The target is an acylphosphatase from Azovibrio restrictus, a small enzyme of a family that hydrolyzes acyl phosphates. The site combines one face of a helix with the neighboring beta strands, and the binder is an antibody Fv with heavy and light chains, each numbered sequentially.

Target sequence: MKSETMHLLISGLVQGVGYRASLQREATARHIEGWVRNLASGQVEALVCGTPFAIDSLLDWARQGPPGARVDEIGCEPSSASVPPGYGFQVHPSP

Starting Fv: VH: QVQLTESGPGLVAPSQSLSITCTVSGFSQNIPLTHWVRQPPGKGLEWLVVITDGSSPTYNSALKSRLSISKDNSKSQVFLKMNSLQTDDTAMYYCARGFSILYWGQGTTLTVSS VL: DIELTQSPATLSVTPGDSVSLSCRASQSIRENLHWYQQKSHESPRLLIKYANSRLSGIPSRFSGSGSGTDFTLSINSVETEDFGMYFCQQSLKSTNTFGGGTKLEIK

The predicted pose of the binder on its target:
Amino acid sequence: MKSETMHLLISGLVQGVGYRASLQREATARHIEGWVRNLASGQVEALVCGTPFAIDSLLDWARQGPPGARVDEIGCEPSSASVPPGYGFQVHPSP
Amino acid sequence: QVQLTESGPGLVAPSQSLSITCTVSGFSQNIPLTHWVRQPPGKGLEWLVVITDGSSPTYNSALKSRLSISKDNSKSQVFLKMNSLQTDDTAMYYCARGFSILYWGQGTTLTVSS
Amino acid sequence: DIELTQSPATLSVTPGDSVSLSCRASQSIRENLHWYQQKSHESPRLLIKYANSRLSGIPSRFSGSGSGTDFTLSINSVETEDFGMYFCQQSLKSTNTFGGGTKLEIK
């Protein structure tokens, strides 16, 4: 019922495999708002805002990722960052 | 509301195989990410295995050769099988769901004895 | 695999004492550490998530602290209902692991 915001840091073979586009699709299907981006480290970073149940479901998918991905770690931590209502789930440029 | 209920044989002989079932209720879709965790009498928790939506399990490396996990979405059930049981496999067996935070069933006791 | 080492193995205390339970990770897990209480014949009960976030309904005498490799669960003024086992759990890697537990028992 209450929404939470979580910061994700995803490590492994997670770039160049369609991970960001797939995460956007899966987050959107779960009514999760926020963003995802690649980091120069090779990690994928995301901010996800949704119900605890929806976020848990997204993370279950995220551990597998799309075909070709190998996910070694997902750091998942509460965040005070805000996602405006109606923002959707966006792919952001690399910093 | 999602609920987890474990069921199993209770008592089995050494060298035999175990099959225990986790029934997941309160859903209308695929079974969520599900773990098995065991606890020998008077001891700590030992994580055994997790199965994901993609059915690519991750096993505790020390027990991998004796464990298998599968699921049947049509029956809302997750199955743990363990071969070559020994007396030190006697434990409470829990199923649990969740990625970071675990939500536990009530557990089912397995005793391995002659 | 990430190992979690809990200490002490047993704490024998009188109600009203304050205690600290330690959990140390073999490598940094940042804040991906959760604390559970398990009373006799019960399933584990989540107390603290993400190192320091107490769940609704958990008494304020419970608090968690730490980050990286060293984590502490504190119980300020232990009550008789608090006796039991306490476990830490890491969730950074998909091969979830638990500490060996700390038994909190009456002196």

All structures and changes in binding described here come from computer predictions of the interface, not from measurement. Each round edits the parent sequence, meaning the best design so far, and is compared with it.

Round 1 pairs heavy L33D with light Y50R, and the predicted effect is strongly negative. In the parent sequence, heavy Leu33 of CDR-H1 rests against target Asp60, while light Tyr50 of CDR-L2 covers target Met6, Cys76 and Pro78. The variant cannot be placed reliably. An acid beside Asp60 and a charge on a nonpolar patch are both plausible liabilities, but their effects cannot be separated.

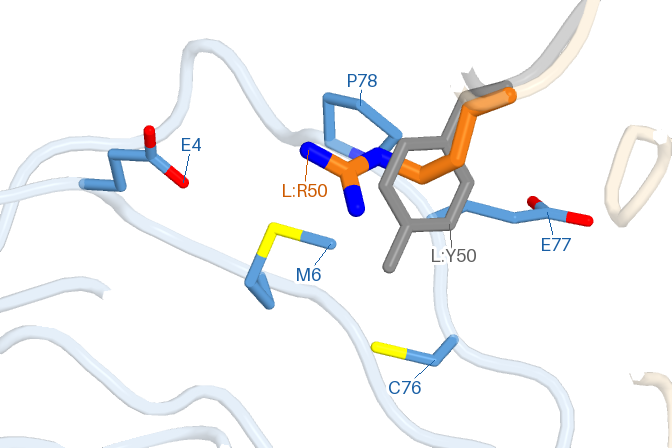
Light Y50R, laid onto the earlier pose near target Met6, Cys76 and Pro78, with the old side chain gray, the new one orange and target residues blue. Dashes in these pictures mark polar contacts in a single prediction; only those that persist from model to model count as bonds in the text.

In round 2, light E31S comes out far ahead in the prediction. The CDR-L1 glutamate only grazes target Glu77, whereas serine lies against it and forms a backbone-to-backbone hydrogen bond with target Cys76. The heavy chain also gains contacts with target Asp60, Arg63 and Gln64. Removing a long, like-charged side chain probably lets the loop settle against the strand. The edit joins the parent sequence.

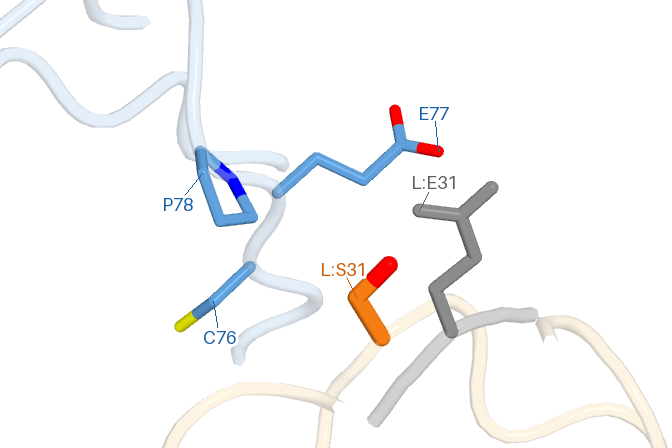
Light E31S beside target Cys76, Glu77 and Pro78.

Round 3 tests light N32A, which underperforms badly in silico. Asn32, in CDR-L1, hydrogen bonds to the backbone of target Ile74 and Cys76 and touches Gly75. Alanine keeps no lasting contact, and several heavy chain contacts with the helix disappear too. The amide appears to anchor the Fv by satisfying exposed backbone groups, which a methyl group cannot do.

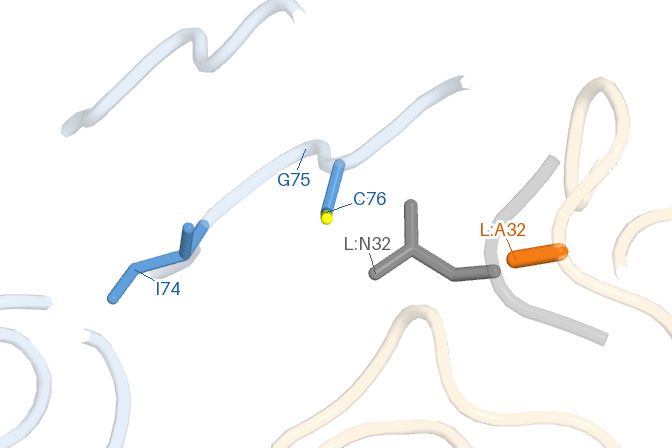
Light N32A beside target Ile74, Gly75 and Cys76.

For heavy I101N in round 4, the predicted effect is negative. Either residue at this CDR-H3 position only brushes target Asp56, although light Arg30 loses its hydrogen bond to the target Gly75 backbone. The local contacts do not explain the decline, and isoleucine stays.

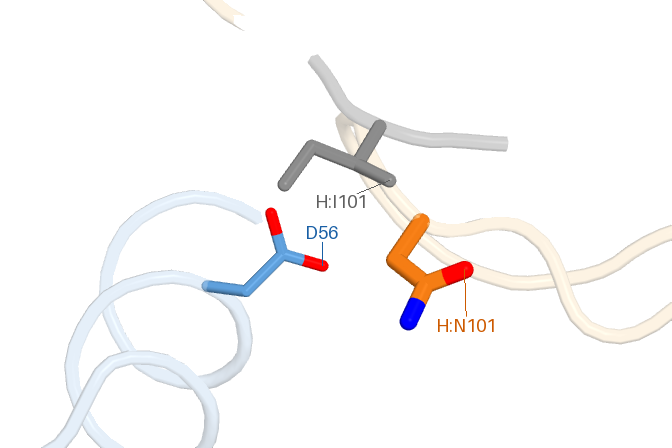
Heavy I101N near target Asp56.

Round 5 combines heavy Y103R with light S91Y and comes out about level in the prediction. Heavy position 103, in CDR-H3, makes no stable target contact with either side chain. In CDR-L3, light Tyr91 bonds through its backbone to target Arg63, which serine only skims. Heavy Leu102 gains contact with target Asp56, but light Ser94 loses contact with Arg63. Neither edit is kept.

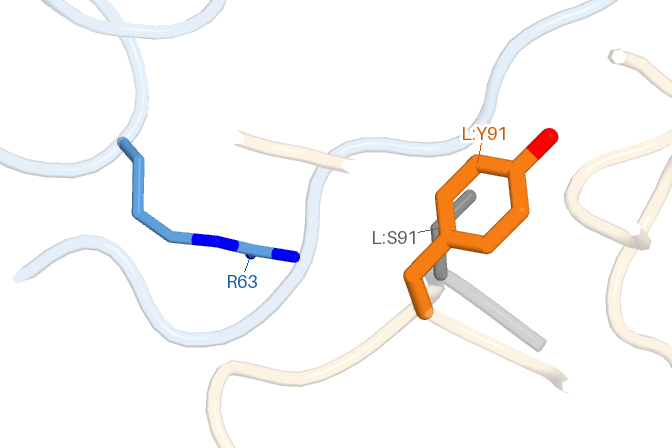
Light S91Y near target Arg63.

Heavy S100R, in round 6, falls far behind in the prediction. The CDR-H3 serine has no persistent target contact. Arginine forms salt bridges with target Glu4 and Asp56, bonds to the Pro52 backbone and touches Ile55 and Leu59. Meanwhile, light Arg30 loses its hold on target His7 and Gly75. Accommodating the bulky side chain may shift the Fv, so attractive local contacts can accompany a poorer interface overall.

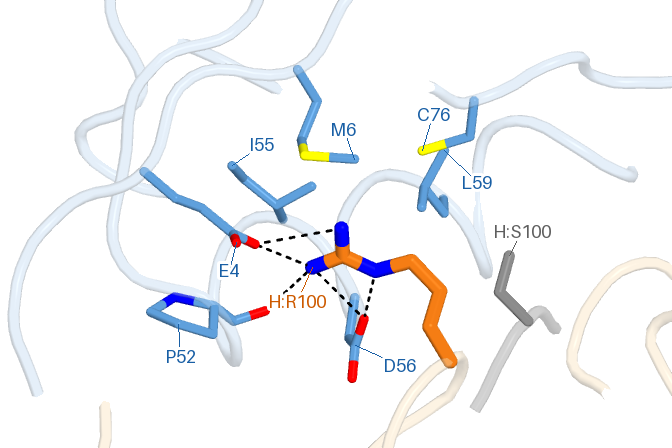
Heavy S100R among target Glu4, Pro52, Ile55, Asp56 and Leu59.

Round 7 introduces light S31K, and it underperforms in silico. Lysine still touches target Glu77, but it forms no salt bridge and loses serine's backbone bond to Cys76. Neighboring light Arg30 also loses hydrogen bonds. Since serine surpasses both glutamate and lysine, small size seems to matter more here than complementary charge.

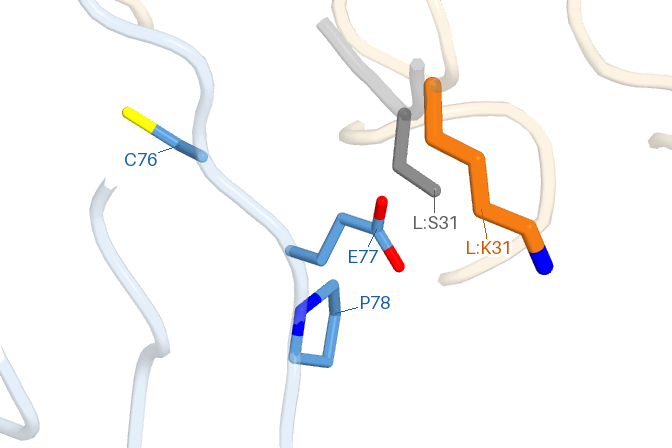
Light S31K beside target Cys76, Glu77 and Pro78.

The predicted effect of light R30L in round 8 is negative. Arg30, in CDR-L1, hydrogen bonds to target His7 and the Gly75 backbone and forms a salt bridge with Glu77. Leucine retains only the contact with Gly75, apparently giving up the polar interactions without covering enough surface in return.

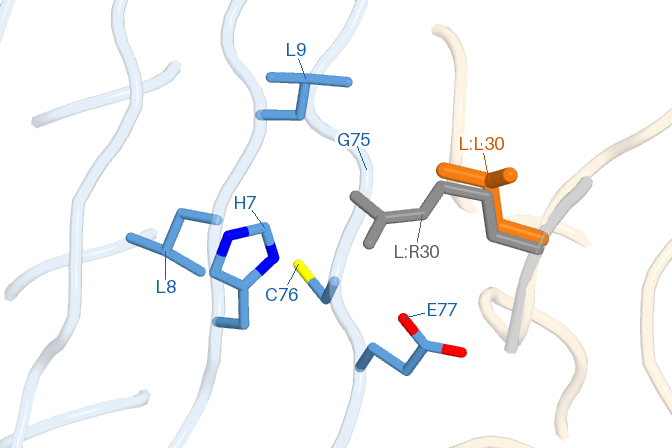
Light R30L near target His7, Gly75 and Glu77.

With light R30F, round 9 outperforms the parent sequence in silico. Phenylalanine also gives up arginine's polar bonds, but it spreads across target Leu9, Gly75 and Glu77, and light Ser31 gains a hydrogen bond to Glu77. Because glycine has no side chain, it likely leaves a shallow surface that suits a flat ring. This edit is carried forward.

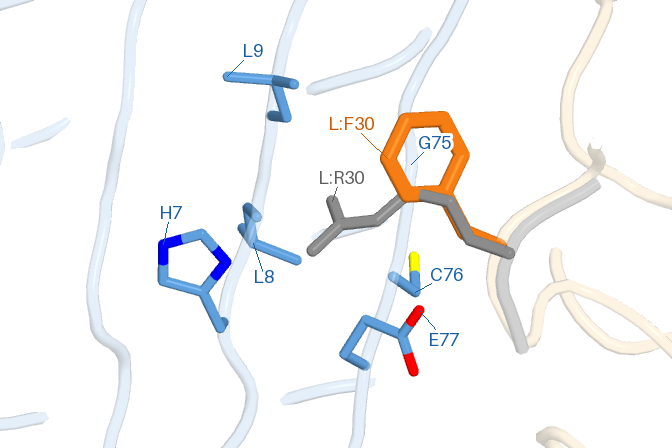
Light R30F over target Leu9, Gly75 and Glu77.

Round 10 tries light F30W, and the predicted effect is neutral. Tryptophan keeps phenylalanine's contacts and extends to target His7 and Cys76. Light Ser94 gains hydrogen bonds to the backbone of target Val71 and Asp72, while light Tyr50 loses target Pro78. The larger ring seems to fit without adding a net benefit, so phenylalanine remains.

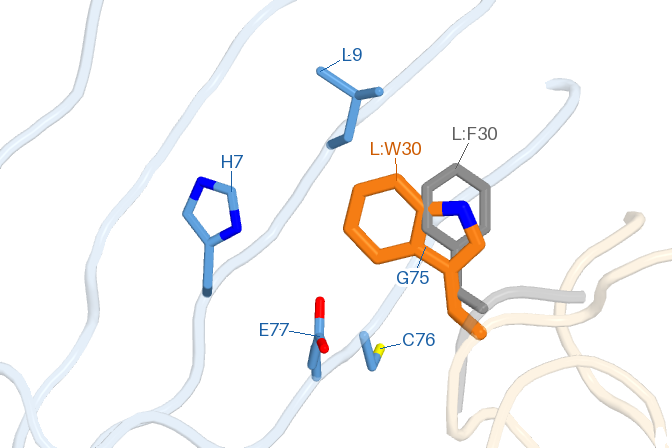
Light F30W over target His7, Leu9, Gly75, Cys76 and Glu77.

Heavy Y103L and light L92W, together in round 11, come out far behind in the prediction. Heavy Tyr103 has only marginal contact with target Phe53. Light Leu92, in CDR-L3, lies against target Glu73 and bonds through its backbone to Arg63 and the Ile74 backbone. No dependable binding geometry emerges for the variant. Tryptophan may crowd the strand, although the heavy chain edit could also be responsible.

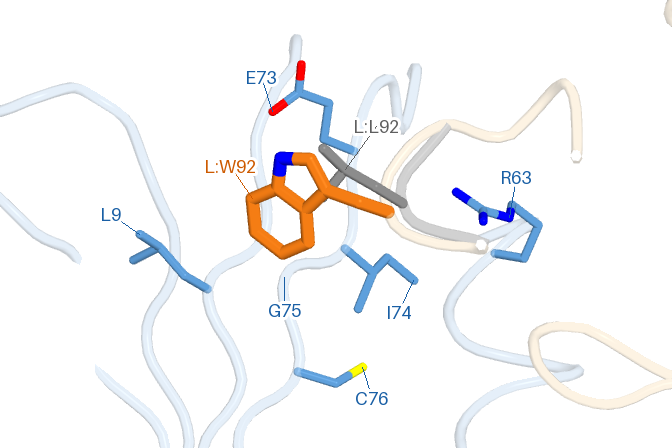
Light L92W, laid onto the earlier pose near target Arg63, Glu73 and Ile74.

In round 12, light F30M underperforms in silico. Methionine touches target Gly75 and Glu77 but misses Leu9. Light Ser31 loses its hydrogen bond to Glu77, and heavy Thr52 and Gly54 lose contact with target Gln64. Together with the leucine result, this suggests that hydrophobicity alone is insufficient and that a ring reaching Leu9 is what helps.

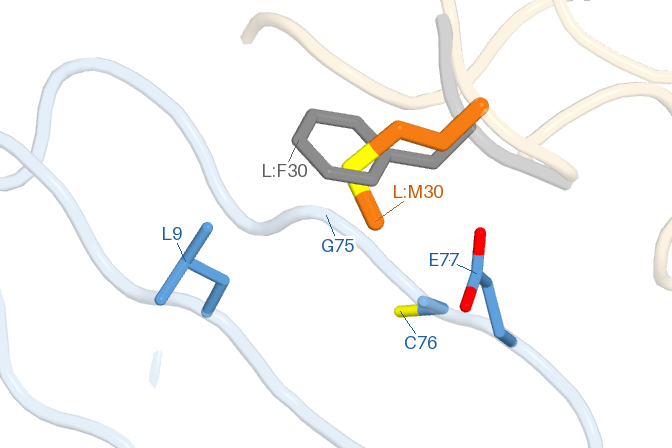
Light F30M near target Leu9, Gly75 and Glu77.

Round 13 makes the edit light K93R, which is essentially tied with the parent sequence in the prediction. Both CDR-L3 residues lie against target Glu73. Arginine adds a salt bridge there but lacks lysine's backbone bond to target Arg63, and heavy Thr52 slips from target Gln64. The gains and losses may cancel, and lysine is retained.

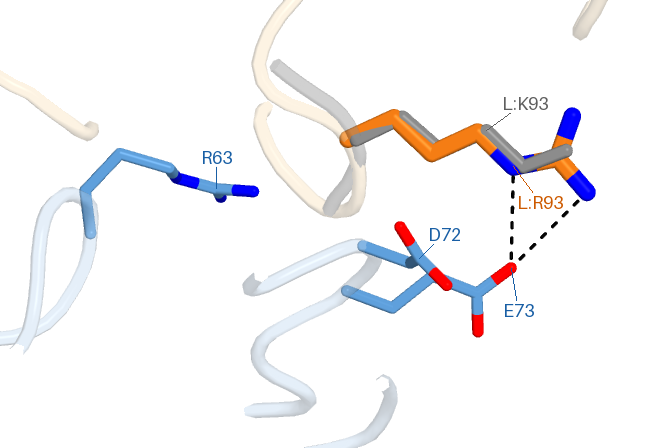
Light K93R near target Arg63, Asp72 and Glu73.

Light S94R, in round 14, makes little difference in silico. The CDR-L3 serine sits at the fringe of target Arg63, Val71 and Asp72. Arginine leans against Arg63 and hydrogen bonds to its backbone, a gain perhaps offset by bringing like charges together. The parent sequence is unchanged.

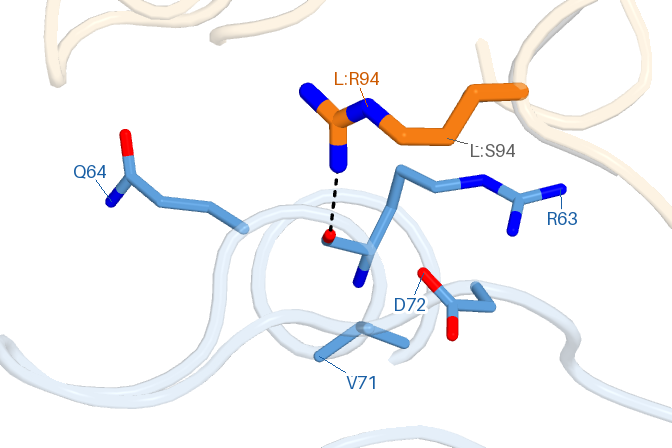
Light S94R near target Arg63, Val71 and Asp72.

Round 15 joins heavy D53R with light S91N, and the predicted effect is positive. In CDR-H2, heavy position 53 exchanges a backbone bond to target Gln64 for a salt bridge with Asp60. Light Asn91 keeps the backbone bond to target Arg63 that serine makes in the parent sequence. Backbone bonds from heavy Phe99 and Ser100 now reach target Asp56, and heavy Leu33 replaces Phe99 in bonding to Asp60. Reversing the charge beside an acidic helix is a plausible explanation, but neither edit is tested alone. Both are kept.

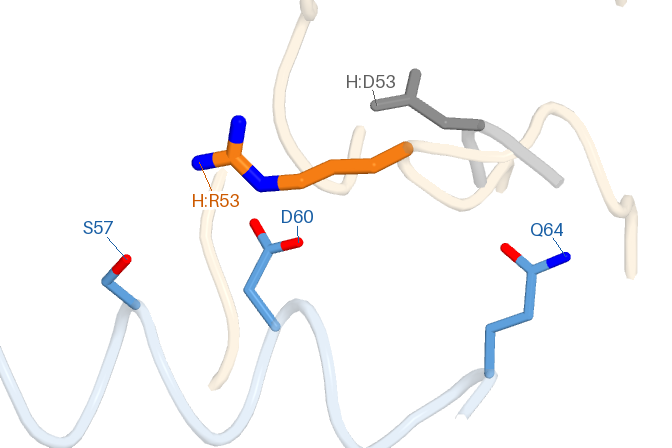
Heavy D53R near target Ser57, Asp60 and Gln64.

This last variant is the best overall, carrying light R30F, E31S and S91N together with heavy D53R. It comes out far ahead of the starting design in the prediction, with a confidently modelled interface.

Final Fv: VH: QVQLTESGPGLVAPSQSLSITCTVSGFSQNIPLTHWVRQPPGKGLEWLVVITRGSSPTYNSALKSRLSISKDNSKSQVFLKMNSLQTDDTAMYYCARGFSILYWGQGTTLTVSS VL: DIELTQSPATLSVTPGDSVSLSCRASQSIFSNLHWYQQKSHESPRLLIKYANSRLSGIPSRFSGSGSGTDFTLSINSVETEDFGMYFCQQNLKSTNTFGGGTKLEIK

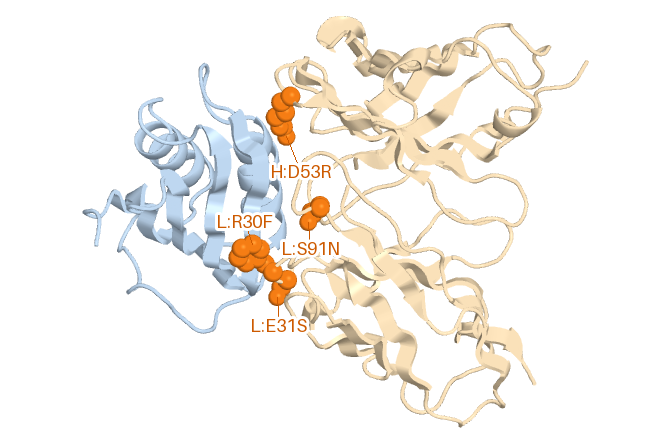
The final complex, with the target pale blue, the binder pale orange and side chains that differ from the start shown as orange spheres.

For this target, the predictions favor a close fit along the strand from Glu73 to Pro78. That means an aromatic ring at light 30 over target Leu9 and Gly75, a small residue such as serine at light 31, and asparagine at light 32 to bond with the target backbone. Light Leu92 continues the backbone pairing, light Tyr50 covers target Met6, Cys76 and Pro78, and light Lys49 pairs with target Glu4. The first two of these are changed only in paired edits, and the last is untested.

On the helix, the favored design sets heavy Phe99 against target Leu59 and Arg63, keeps serine at heavy 100 and isoleucine at heavy 101 beside target Asp56, and offers Asp60 an arginine from heavy 53, a choice supported only alongside light Asn91. The predictions argue against long charged residues at light 31, leucine or methionine at light 30, removing the amide at light 32, and arginine at heavy 100. Added salt bridges bring no reliable predicted gain, and preserving the fit along the strand appears to matter more.